Researcher: A phenylalanine on a strand marks this site on the Peptidase C39 domain-containing protein from unclassified Devosia.

The target sequence, possibly a single domain, is MRLPFITQRPSDGGCGLYVLQMLTGKPFEDLAAMVDWRDKGSLHMAWAEMTKVLADLGLPHDGPHAVNTWDDVEGLGIVHVADDHFMLYDAANQVFYDPWEWTGPSTQSTRLPFSYVQVVPPNS

The starting minibinder, 66 residues long, is QSLFEKLMAAMSERTRREMRWLMRVIAGEDGGDDDDEDEAIRNAKREKARRAAAQIIARVLPEVLQ

Folding the sequences together gives this model.
Amino acid sequence: MRLPFITQRPSDGGCGLYVLQMLTGKPFEDLAAMVDWRDKGSLHMAWAEMTKVLADLGLPHDGPHAVNTWDDVEGLGIVHVADDHFMLYDAANQVFYDPWEWTGPSTQSTRLPFSYVQVVPPNS
Amino acid sequence: QSLFEKLMAAMSERTRREMRWLMRVIAGEDGGDDDDEDEAIRNAKREKARRAAAQIIARVLPEVLQ
């Protein structure tokens, strides 16, 4: 399955929302409305906020799980990488979906993974 | 110019951003994602960050020393 690819500028902090948009196909604004921004200084999301959105959307998920390398990611993963960034990795098809990479999905990544949540994409 | 400054200057902008973030994690200043994260999990994250930072330095150091 190929997910819609969406890029962002690194400085806006919204990579979590862009990952959720790639996963769900929902408008960015609808996903953003699901998050309580009152005490936040940026569009950055923590794992707690990411997983709450997944739960509220009824999307089965498992994690977060610590990883040492990309080979530790199973299935379709939302992956937290160095520089406090979220991206998607489809381990079954070995395709990386990184919102910071404007050239599109890739068969490789030089990002350093720290943890991931395994998800089931909608309509699968 | 210190060795540290030479190393940072030899890194790409992306690698410098990653290094700065890794150093914040090592120092305990990353603003942790989970308030009830236990100490063992936080320590493992810091150790992974130390290893990652060391690997970046090892990759860059030969370019600085030649």

How do they meet?

Modeller: Every structure and outcome here is computed rather than measured, so real binding may differ. That phenylalanine, target F114, lies against binder W21 and L22 on helix 2 and K48 and A49 on helix 3. Helix 2 also presents R14 to target T110, R17 to target D83 and E18 to target A82. An acidic loop joins these helices.

Researcher: What does D35A do in that loop?

Modeller: It is predicted to be advantageous, and this mutant becomes the working design. Neither aspartate nor alanine keeps a lasting contact with the target, so the contacts don't explain the gain. Removing a charge may ease repulsion within the loop.

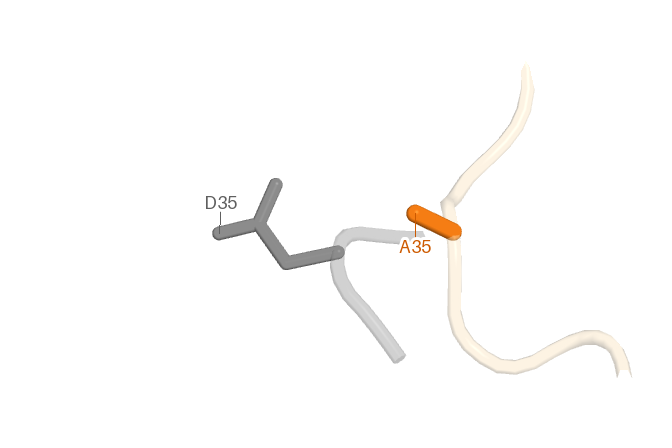
The D35A swap, with the old side chain gray and the new one orange; target residues, blue in close-ups, are too distant to appear here. These views use one predicted model apiece and draw its polar contacts as dashes; the discussion ignores those that don't recur across predictions.

Researcher: And K48E, on helix 3?

Modeller: The modelled interaction gets much weaker. Lysine hydrogen-bonds to the backbone of target N68 and P113 and rests against N68 and F114, whereas the glutamate mutant has no reliable placement. Backbone carbonyls need a hydrogen-bond donor, which glutamate lacks, and that probably contributes. K48 stays.

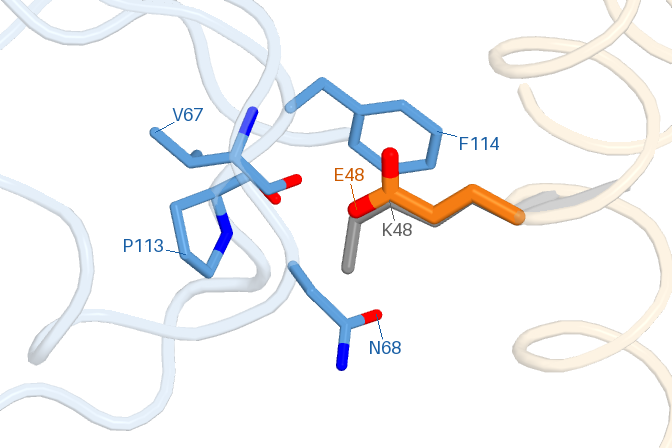
K48E overlaid on the earlier pose, beside target V67, N68, P113 and F114.

Researcher: What about the neighbouring swap, A49E?

Modeller: It is predicted to be severely damaging. Alanine sits against target F114, and with glutamate the binder's position becomes uncertain. A methyl group probably fits beside the ring where a longer, charged side chain would be crowded and cut off from water.

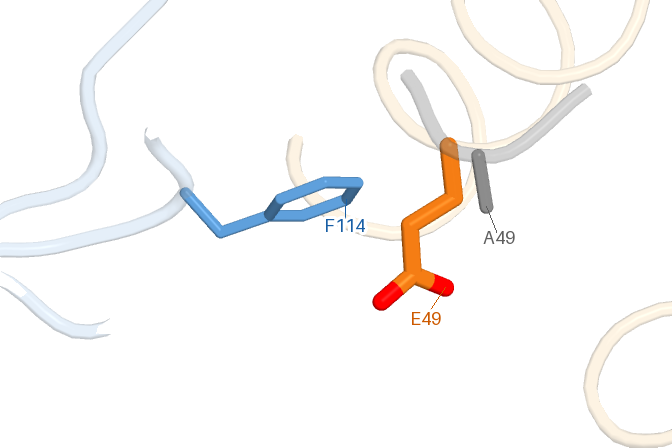
A49E superimposed on the earlier pose, with target F114.

Researcher: How does R51K fare, further along helix 3?

Modeller: It is predicted to be tolerated, with no clear gain, so R51 remains. Arginine hydrogen-bonds to target N68, while lysine makes no persistent contact. That bond seems to contribute little.

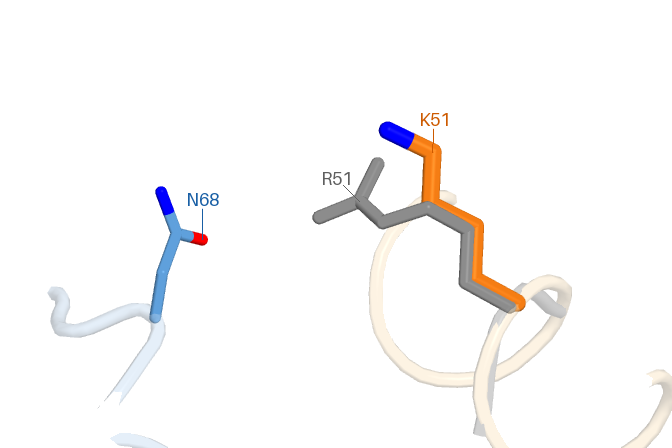
R51K next to target N68.

Researcher: And I41L, near the start of that helix?

Modeller: Predicted affinity is higher, and L41 joins A35 in the working design. Isoleucine has no stable contact, but leucine settles against target P64 and A66, and binder K48 gains packing against target P113. The two side chains are the same size, so shape is the likely reason: leucine branches further from the backbone, which may help it reach this nonpolar patch. It also generally suits helices better.

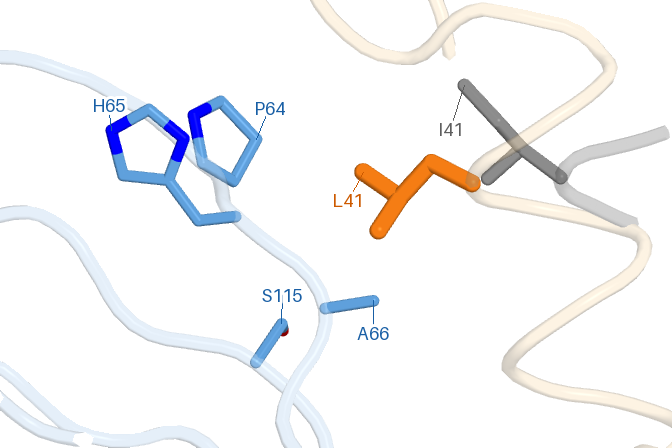
I41L with target P64, H65, A66 and S115.

Researcher: What happens with W21R, on helix 2?

Modeller: The predicted effect is strongly negative. Tryptophan spreads across target H80, A82, D83, D84 and F114, and the arginine mutant has no convincing bound arrangement. Although the target's aspartates might seem to invite a positive charge, this surface apparently needs the broad ring.

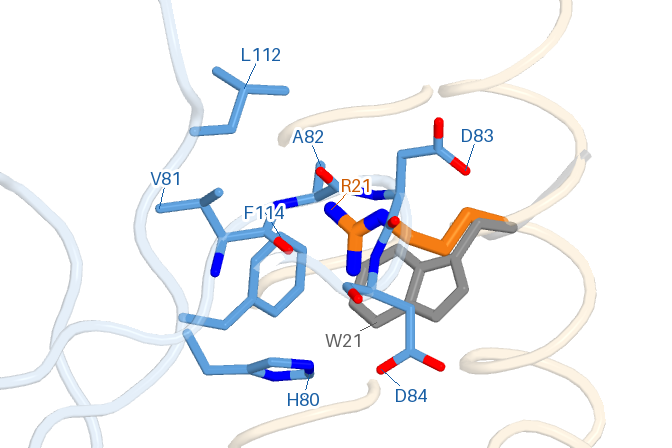
W21R laid over the earlier pose, among target residues including H80, A82, D83, D84 and F114.

Researcher: And L22E beside it?

Modeller: Predicted affinity is far lower. Leucine lies against target F114, while the mutant cannot be placed with confidence. Covering an aromatic ring with a carboxylate probably costs hydration and sacrifices hydrophobic contact, and L22 is kept.

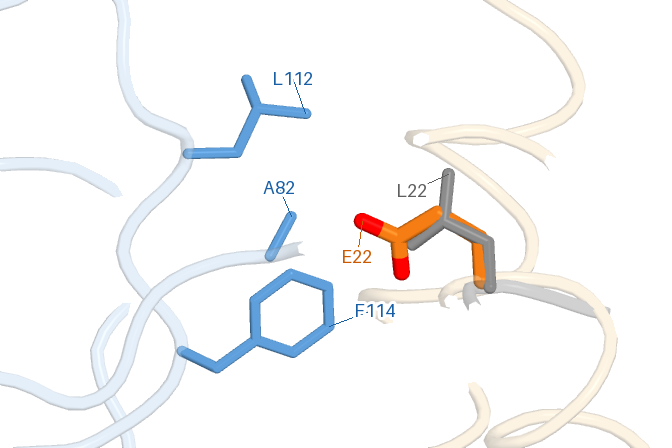
L22E on the earlier pose, near target A82, L112 and F114.

Researcher: What does R14K do, earlier in helix 2?

Modeller: The modelled interaction gets weaker. Arginine hydrogen-bonds to target T110, including its backbone, and leans on T110 and R111 despite sharing R111's charge. Lysine keeps only the proximity of like charges. Arginine's flat, multi-donor tip seems to offset a repulsion that lysine cannot.

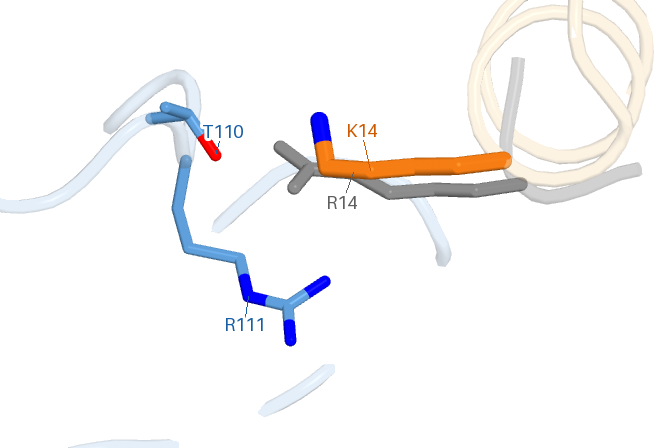
R14K facing target T110 and R111.

Researcher: Back in the loop, what about A35F?

Modeller: The predicted effect is negative, so A35 stays. Alanine only grazes target A48. Phenylalanine reaches target P64, but binder L41 loses its contact there, and binder K48 loses its packing against target P113. The ring may be competing for a patch that leucine already serves, so a new contact need not be a net gain.

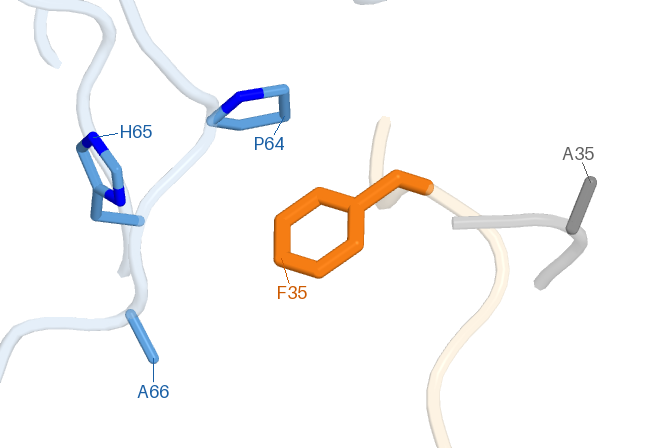
A35F near target P64, H65 and A66, with the old binder overlaid on the new pose.

Researcher: How about W21I on helix 2?

Modeller: It is predicted to be highly damaging. Tryptophan's reach from target H80 and the adjoining loop to F114 gives way to an uncertain placement. As both isoleucine and arginine fall short, I infer that the ring's size and flatness matter beyond simple hydrophobicity.

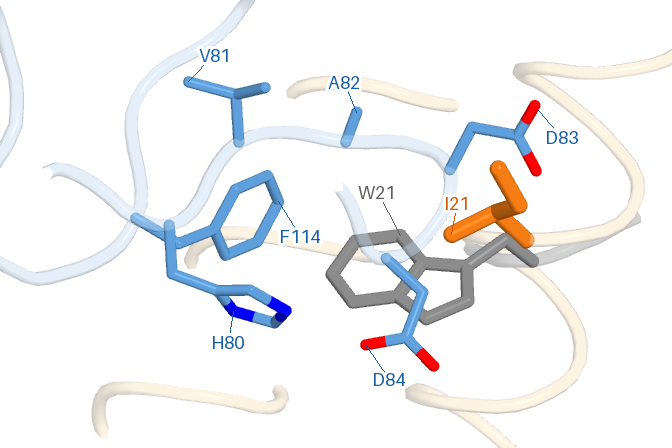
W21I set on the earlier pose, with target H80, V81, A82, D83, D84 and F114.

Researcher: And R14H on the same helix?

Modeller: Predicted affinity is much lower. Histidine hydrogen-bonds to target R111, but gives up arginine's bonds to target T110 and its packing against both residues. Like lysine, it fails to engage T110, which suggests that arginine's length and donor geometry are needed together.

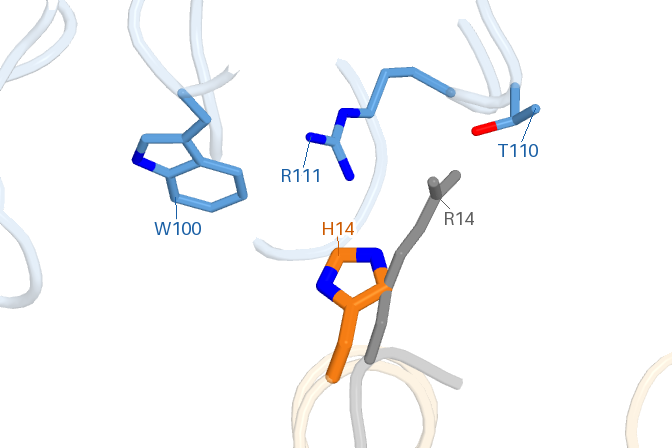
R14H with target W100, T110 and R111.

Researcher: What does the loop swap A35I give?

Modeller: Predicted affinity is essentially unchanged, and alanine is retained. Isoleucine turns a glancing touch on target A48 into proper packing, without evident benefit. Taken with the phenylalanine mutant, this suggests that extra bulk here offers little.

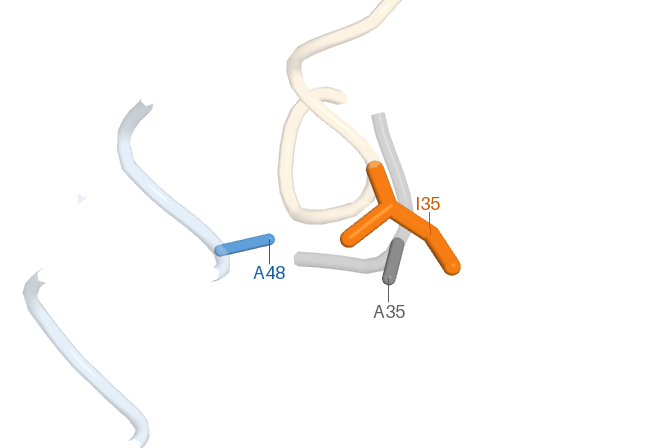
A35I beside target A48.

Researcher: And D36G, next along the loop?

Modeller: The modelled interaction gets stronger, so the working design now carries G36 with A35 and L41. Aspartate hydrogen-bonds to target T51, whereas glycine just brushes target W47, A48 and P64. Binder K48 also loses packing against target P113. These contacts don't account for the gain; perhaps less charge or a more flexible backbone lets the loop settle comfortably.

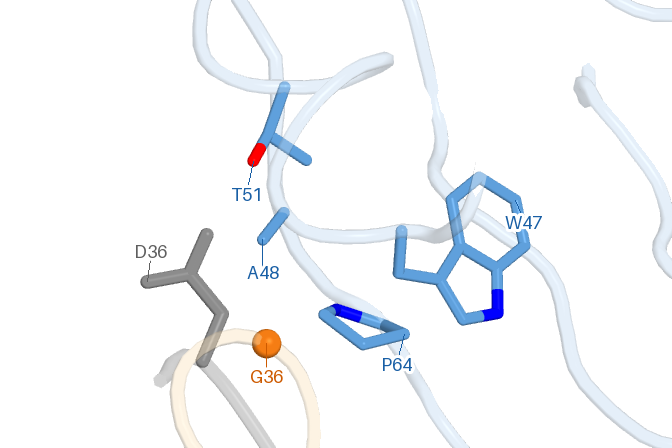
D36G among target W47, A48, T51 and P64.

Researcher: What about E37K, also in the loop?

Modeller: It is predicted to be damaging, and E37 stays. Glutamate rests against target W47, while lysine finds no lasting partner. Binder K48 gains packing against target N68, apparently too little to compensate. Removing negative charge is therefore no general recipe for this loop.

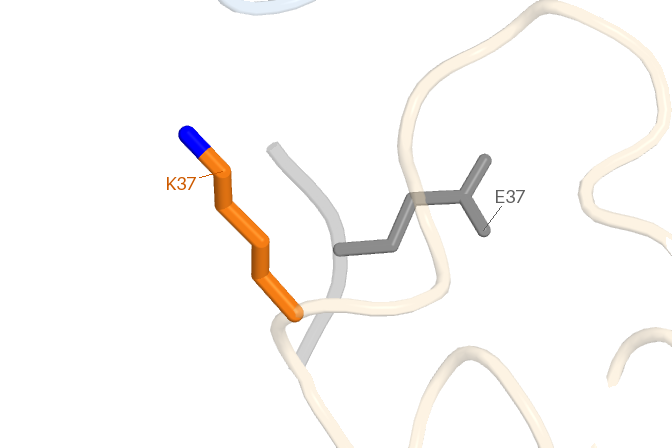
E37K with the old binder laid over the new pose and no target residue near enough to draw.

Researcher: How does A49E on helix 3 behave in this working design?

Modeller: The predicted effect is again strongly negative. Alanine still meets target F114, and glutamate again leaves the binder without a dependable placement. The swaps adopted elsewhere don't seem to relax the constraint beside that ring.

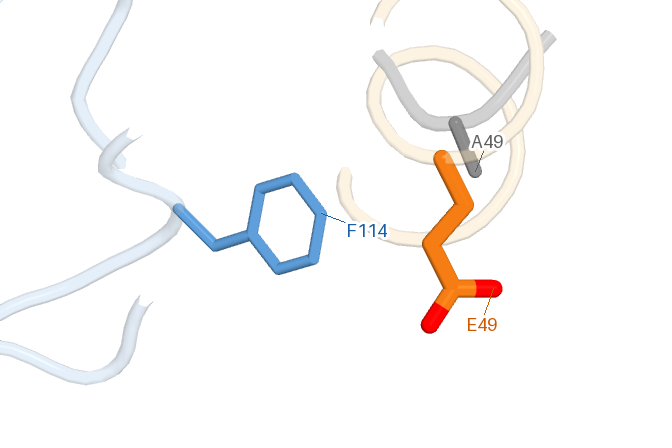
A49E next to target F114.

Researcher: And E18H, on helix 2?

Modeller: The modelled interaction gets far weaker. Glutamate lies against target A82, while histidine instead touches and hydrogen-bonds to target D83. Binder K48 picks up target L112, but binder R14 loses its hydrogen bonds and packing with target T110. That indirect loss plausibly explains the result, since both R14 mutants also let go of T110.

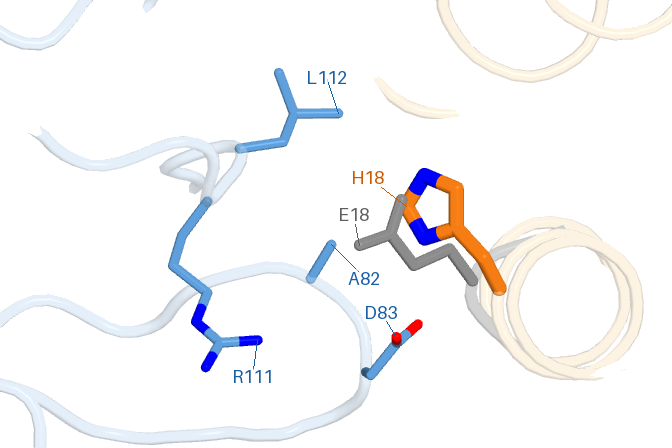
E18H with target A82, D83, R111 and L112.

Researcher: What does D33A do in the loop?

Modeller: The predicted effect is neutral, so it isn't carried forward. Aspartate has no consistent contact in the working design, and alanine merely skims target H44, A46 and D84. Binder A35 gains backbone-to-backbone hydrogen bonds with target W47 and A48, and the contacts don't reveal why these bring no benefit.

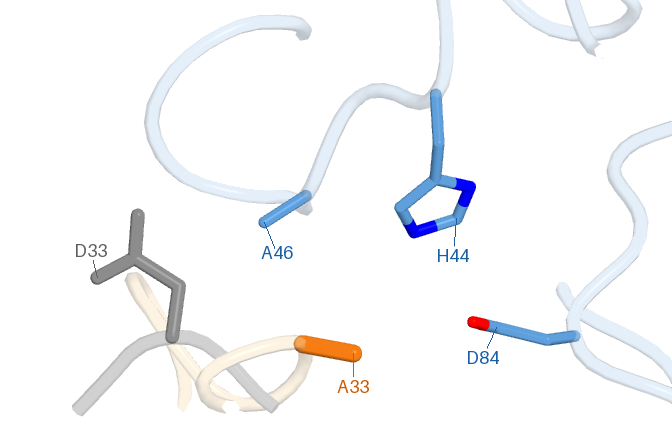
D33A near target H44, A46 and D84, with the old binder superimposed on the new pose.

Researcher: What about K48Y on helix 3?

Modeller: It is predicted to be very damaging. Lysine bonds to the backbone of target N68 and P113 while lying along F114, and the tyrosine mutant has no trustworthy placement. Tyrosine can donate a hydrogen bond, but its rigid ring probably cannot reproduce the geometry of lysine's flexible chain and charged tip.

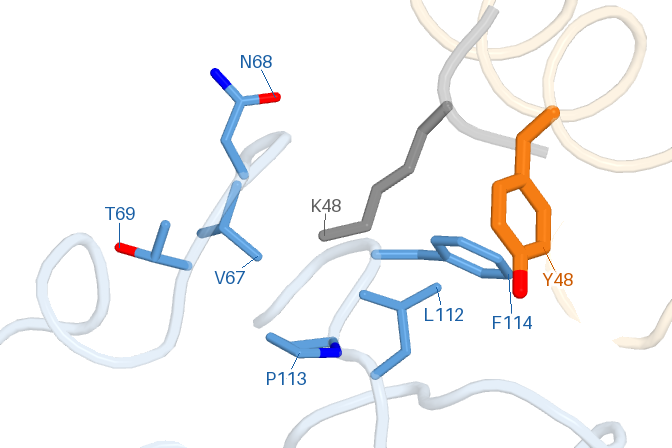
K48Y among target residues including N68, L112, P113 and F114.

Researcher: And K48M?

Modeller: Predicted affinity is far lower. Methionine preserves the contact with target F114 but loses the backbone hydrogen bonds. The binder shifts, and its R17 stops packing against target D83. Methionine resembles lysine without the amino group, which suggests that this group helps position the whole binder, consistent with the glutamate and tyrosine mutants.

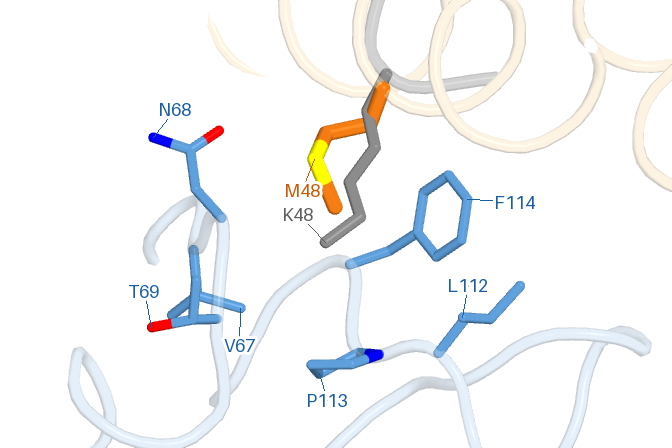
K48M with target V67, N68, T69, L112, P113 and F114.

Researcher: Which design comes out best overall?

Modeller: The one carrying D35A, D36G and I41L, which has a confidently modelled interface and much higher predicted affinity than the start.

Its sequence is QSLFEKLMAAMSERTRREMRWLMRVIAGEDGGDDAGEDEALRNAKREKARRAAAQIIARVLPEVLQ

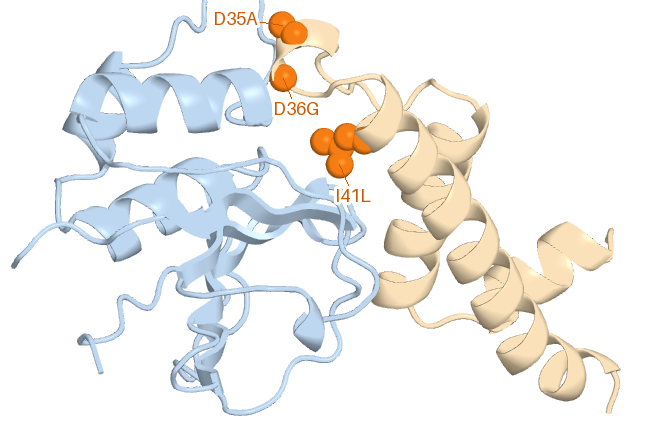
The whole final complex, with the target pale blue, the binder pale orange and the D35A, D36G and I41L swaps as orange spheres.

Researcher: So what does this target want from a binder?

Modeller: The predictions favor nonpolar cover for target F114, with the binder supplying a broad tryptophan at 21, leucine at 22 and a small alanine at 49. They also favor long hydrogen-bond donors: binder K48 for the backbone of target N68 and P113, and binder R14 for target T110. Glutamate at binder position 18 is preferred to histidine, possibly because it leaves R14 undisturbed. Binder R17 forms a salt bridge with target D83 and binder K45 touches target F114, though no swap tests either.

At the edge, they favor leucine at binder position 41 against target P64 and A66, small uncharged residues in place of the binder's aspartates at 35 and 36, and binder E37 against target W47. Binder positions 33 and 51 appear more forgiving.

The things to avoid, on these predictions, are acidic side chains beside target F114, loss of the binder's W21 ring, substitutes for its R14 or K48 that match only charge or shape, and loop bulk that competes with its L41.